# Nanobody design against a bacterial CdiA-CT RNase A domain

The target is a CdiA-CT RNase A domain-containing protein from Enterobacterales.

Target sequence: MKIWGHAIRGHVGKINAQLLARFEADPKIRASSTFTDMKTADWAIGNGVAANQDKISAFMAGSDTRIILNYESSTNIGRVIYKGQTKSIDSNKVVIVIDKDPLMPNGYRIQTAYPR

Starting nanobody (VHH), numbered sequentially along the chain: EVQLQESGGGLVQAGGSLRLSCAASGSGFRIVRMGWYRQAPGKQREVVAVIWNTGTTGYVDSVKGRFTISRDNAKNTVYLQMNSLKPEDTAVYYCNVLIVKRGLNQEWGKGTLVTVSS

All structures and binding outcomes here come from computation, and none has been measured in an experiment.

## CDR1 and CDR2 beside the target's A61 and P102

V32T likely disfavors complex formation, and strongly. In the starting design, binder V32 in CDR1 rests against target A61, on a helix. With threonine, the model cannot place the nanobody reliably. The two side chains are nearly the same shape, so the probable problem is putting a hydroxyl where a methyl made a nonpolar contact.

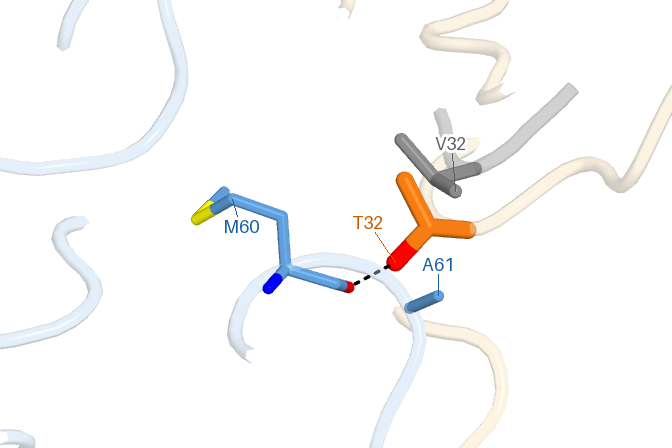
V32T beside target M60 and A61, with the old side chain in gray, the new one in orange and target residues in blue. In every panel, a dashed line is a polar contact in that particular model; the discussion ignores those that don't recur across predictions.

Applied to the starting design, T56V is predicted to favor binding. Binder T56 in CDR2 has no consistent contact with the target, while valine just grazes target P102. A methyl may suit the proline ring better than a hydroxyl does, though so light a touch is a thin explanation. The T56V design becomes the current lead.

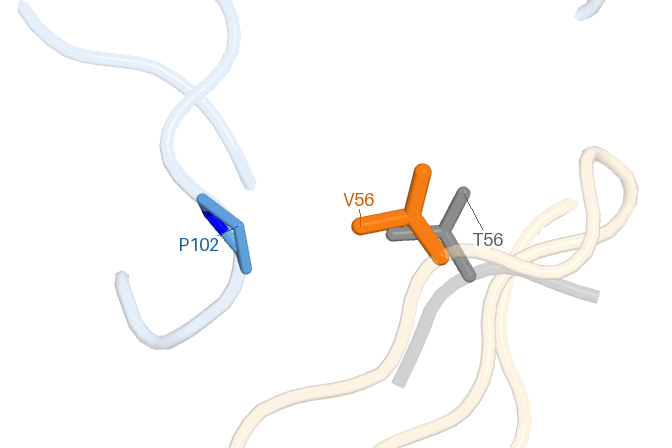
T56V and target P102.

## CDR3 along the target's helix

The predicted outcome for L104Y, compared with the current lead, is a large loss. Binder L104 lies against target M60, N106 and Y108, and its backbone hydrogen-bonds to target S57. Tyrosine leaves no trustworthy binding pose. I suspect its long, rigid ring cannot fit where leucine nestles between the helix and the neighboring loop.

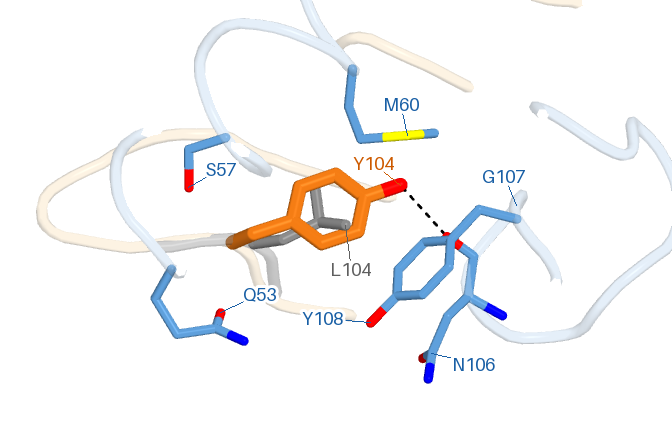
L104Y among target Q53, S57, M60, N106, G107 and Y108.

R102G on the target: a probable wash. Binder R102 in CDR3 makes no lasting contact, and glycine only brushes target S57. The long, charged side chain seems dispensable, but removing it earns nothing, so the current lead keeps arginine.

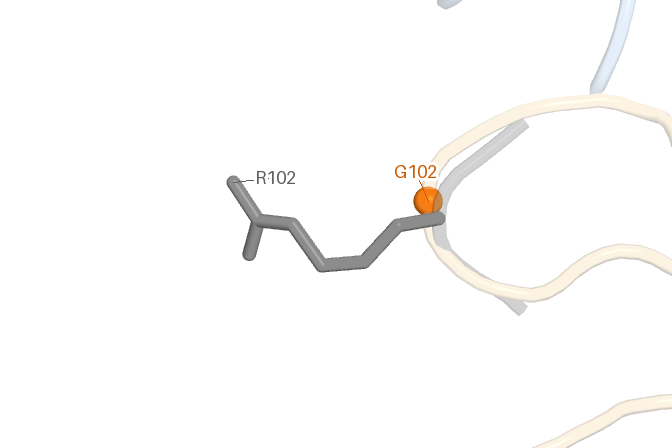
R102G, with no target residue near enough to draw.

## CDR1 facing the target's loop and helix

Predicted affinity after R33I is sharply reduced. Binder R33 hydrogen-bonds to the backbone of target P102, M104 and P105, and with isoleucine the model finds no convincing complex. Arginine's guanidinium group can donate to several backbone carbonyls at once, which suits an exposed loop. A short hydrocarbon has neither the reach nor the donors.

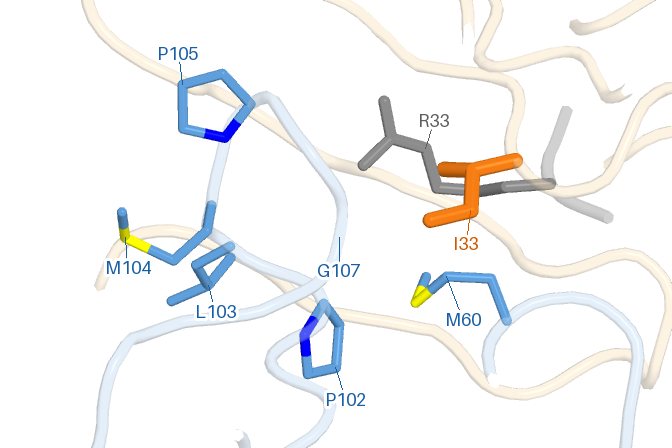
R33I with target M60, P102, L103, M104, P105 and G107.

R30M likely leaves complex formation unaffected. Both arginine and methionine at this binder position skim target A61, so the charge appears to matter little. The hydrogen bond from binder N53 to the target's A61 backbone also disappears, with no evident net cost. The current lead stays as it is.

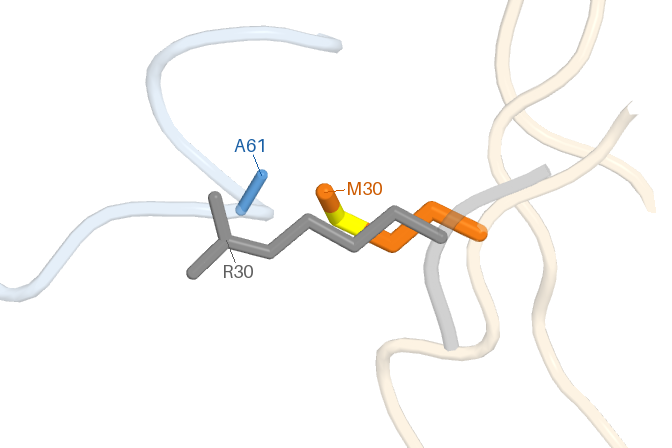
R30M next to target A61.

Applied to the current lead, R33W is predicted to disfavor binding heavily. Arginine's bonds to the backbone of target P102, M104 and P105 give way to a complex the model cannot settle. Tryptophan is large and has a ring NH, but bulk and a lone, rigidly held donor apparently cannot stand in for a guanidinium.

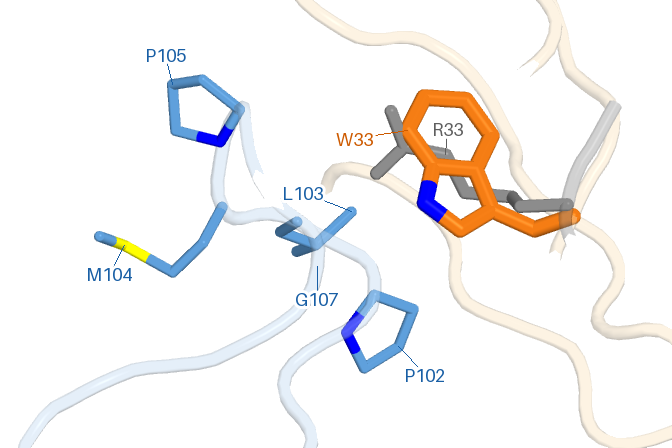
R33W against target P102, L103, M104, P105 and G107.

## CDR3 and CDR2 around the target's P102–N106 loop

The computed outcome for Q106N, relative to the current lead, is a gain. Binder Q106 in CDR3 leans on target P105 and hydrogen-bonds to its backbone. Asparagine gives up the packing, keeps that bond and adds another to the target's own N106. Shortening the side chain by one methylene plausibly positions the amide to serve both partners. Q106N joins T56V in the current lead.

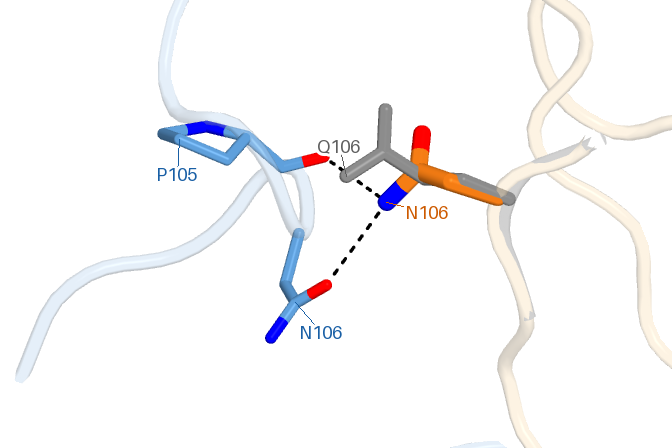
Binder Q106N with target P105 and N106.

V50I on the target: probable severe impairment. Binder V50 in CDR2 sits against target P102 and L103, and isoleucine yields no dependable pose. The mutation adds just one carbon and stays hydrophobic, which suggests there is no spare room here.

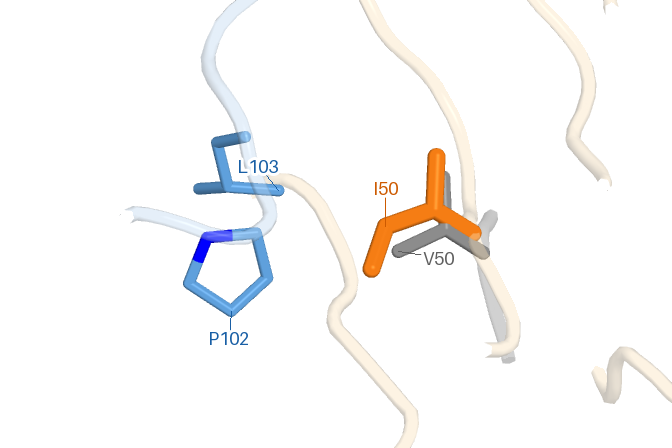
V50I facing target P102 and L103.

## The interface edge near the target's A61

Modelled affinity after R30W is reduced. In the current lead, binder R30 lies against target A61, whereas tryptophan holds no stable contact. Since methionine was tolerated earlier, a flexible chain may be able to reach this spot where a broad ring cannot. Arginine stays.

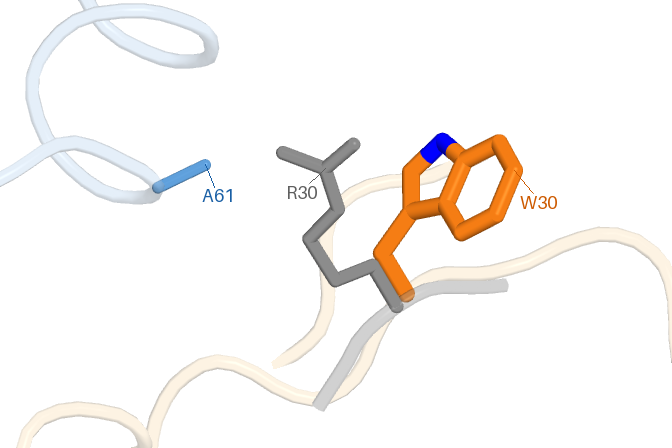
R30W near target A61.

N53M likely makes no real difference to complex formation. Binder N53 in CDR2 hydrogen-bonds to the backbone of target A61, and methionine loses that bond without finding another partner. This agrees with the R30M step, where the same bond vanished harmlessly. The mutation is not carried forward.

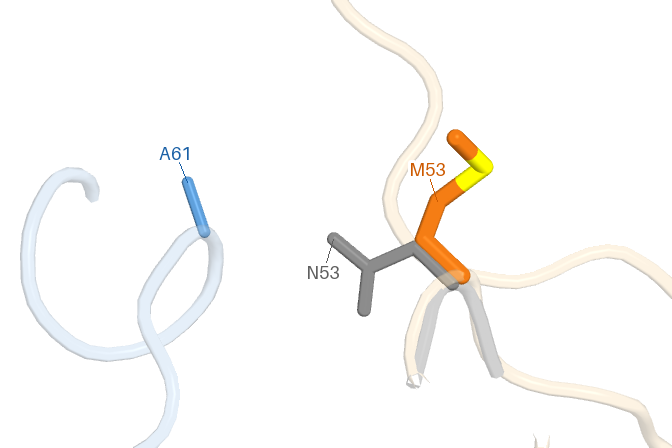
N53M near target A61.

## Across CDR3

Applied to the current lead, K101S is predicted to be binding-neutral. Neither lysine nor serine at this binder position engages the target consistently, so there is little for the change in length and charge to disturb. The lead retains lysine.

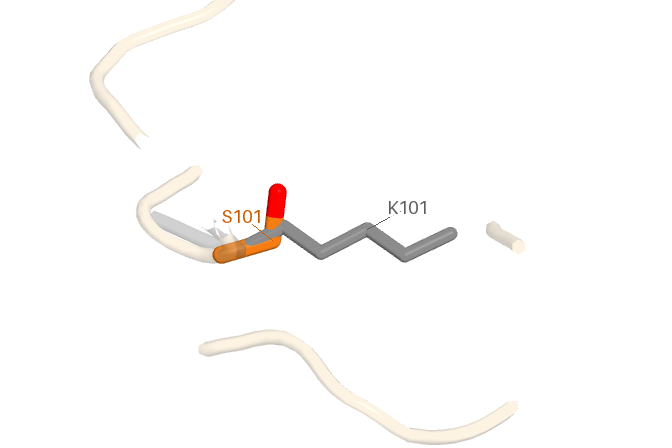
K101S, with no target residue in drawing range.

The expected outcome for L98H, set against the current lead, is a large loss. Binder L98 presses against target N106, and with histidine the nanobody has no well-defined placement. A polar neighbor does not necessarily call for a polar partner: leucine probably supplies a close fit that a flat imidazole, with its own hydrogen-bonding needs, cannot match.

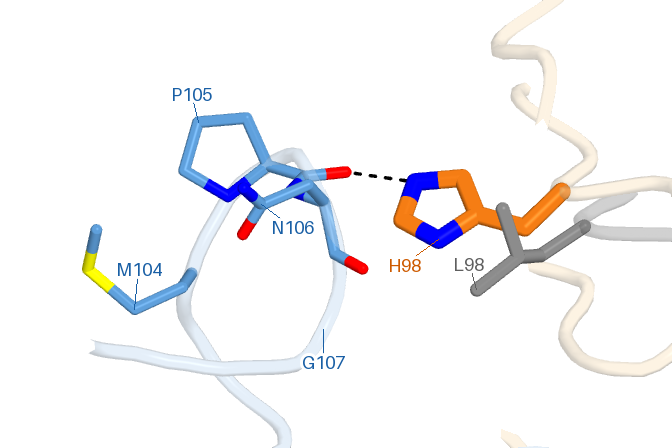
L98H beside target M104, P105, N106 and G107.

V100L on the target: probable major impairment. Binder V100 contacts S57 on the target's helix, and leucine leaves the docking uncertain. Leucine is longer and branches farther from the backbone, so it may crowd the helix or alter the shape of CDR3. As with V50I, a conservative swap is costly.

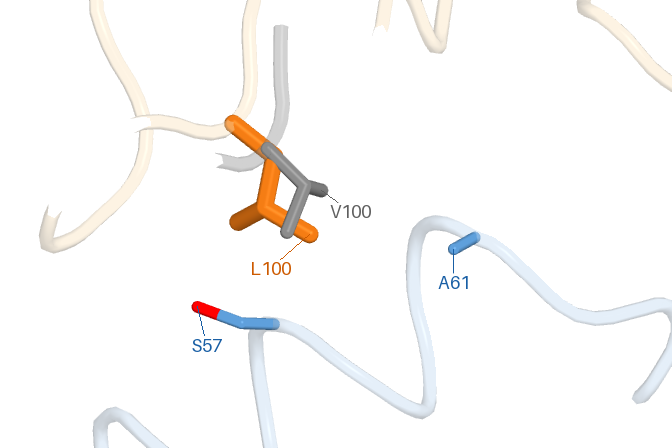
V100L opposite target S57 and A61.

## CDR2 and CDR1 against the target's loop

Predicted affinity after W52L is improved. Binder W52 in CDR2 covers target M60, P102 and G107 and hydrogen-bonds to the P102 backbone. Leucine keeps only the packing with P102, and binder V50 also loses touch with target L103. These contacts do not explain the gain. Perhaps the smaller side chain lets the surrounding loops seat more comfortably, but that is a guess. W52L is added to the current lead.

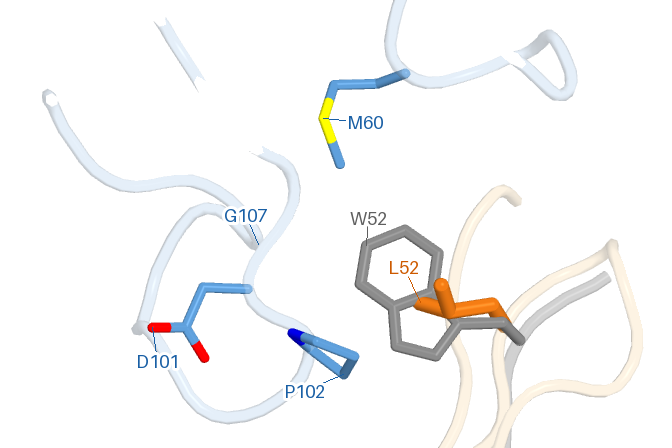
W52L with target M60, D101, P102 and G107.

Y59N likely leaves complex formation much as it was. Tyrosine and asparagine at this CDR2 position both make only glancing contact with target L103, so the ring seems to contribute little. The hydrogen bond between binder N106 and target N106 drops out too, which cautions against crediting that bond alone for the Q106N gain. The current lead keeps tyrosine.

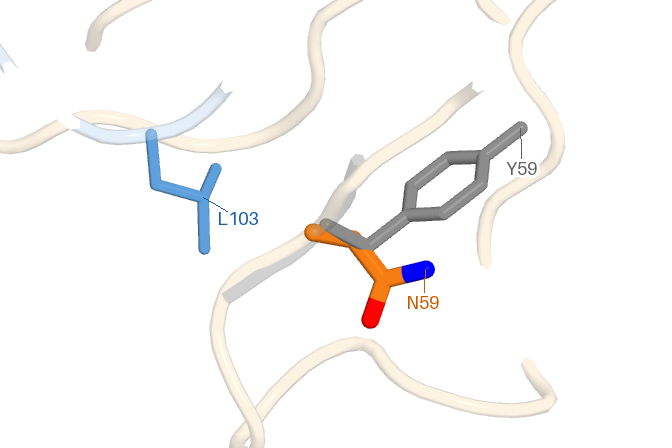
Y59N near target L103.

Applied to the current lead, which now includes Q106N and W52L, R33I is again predicted to disfavor binding strongly. Binder R33 still bonds to the backbone of target P102, M104 and P105, and isoleucine again leaves no credible pose. The gains elsewhere do not appear to lessen the dependence on arginine.

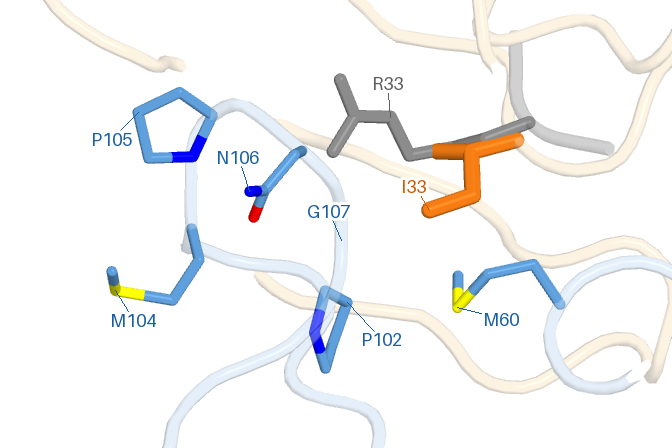
R33I with target M60, P102, M104, P105, N106 and G107.

## The whole interface

The best design carries W52L/T56V/Q106N. It is predicted to bind far better than the starting nanobody, although confidence in its modelled interface is only moderate.

Final sequence: EVQLQESGGGLVQAGGSLRLSCAASGSGFRIVRMGWYRQAPGKQREVVAVILNTGVTGYVDSVKGRFTISRDNAKNTVYLQMNSLKPEDTAVYYCNVLIVKRGLNNEWGKGTLVTVSS

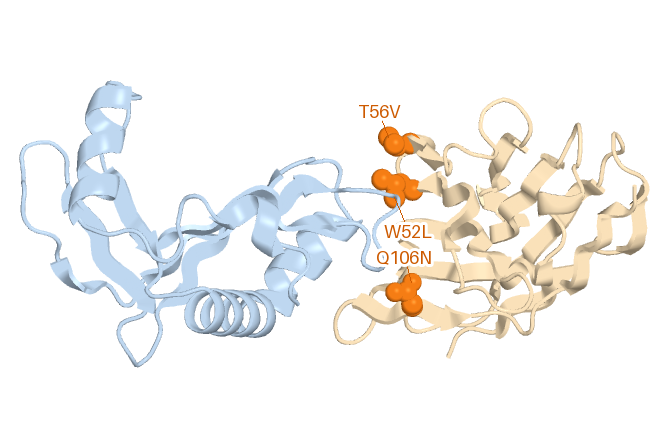
The final complex, with the target in pale blue, the binder in pale orange and the side chains that differ from the start as orange spheres.

The predictions favor a binder that grips both the target's P102–G107 loop and its helix around S57, M60 and A61. On the loop's backbone, they favor hydrogen-bonding side chains: arginine at binder position 33, where isoleucine and tryptophan both fare very poorly, and asparagine over glutamine at 106.

Around those bonds, they favor closely sized aliphatic residues. Binder V32 meets target M60 and A61, V100 meets S57, L104 meets M60 and Y108, and L98 meets target N106. Target P102 takes valine at binder position 50 and leucine over tryptophan at 52, with valine preferred to threonine nearby at 56. Framework V47 also contacts target L103, but was never varied.

Binder positions 53, 59, 101 and 102 tolerate the mutations tried without predicted benefit, and 30 accepts methionine but not tryptophan. The changes to avoid, by these predictions, are replacing R33, putting polar groups at 32 or 98, and adding bulk at 50, 100 or 104, where even one extra carbon can be too much.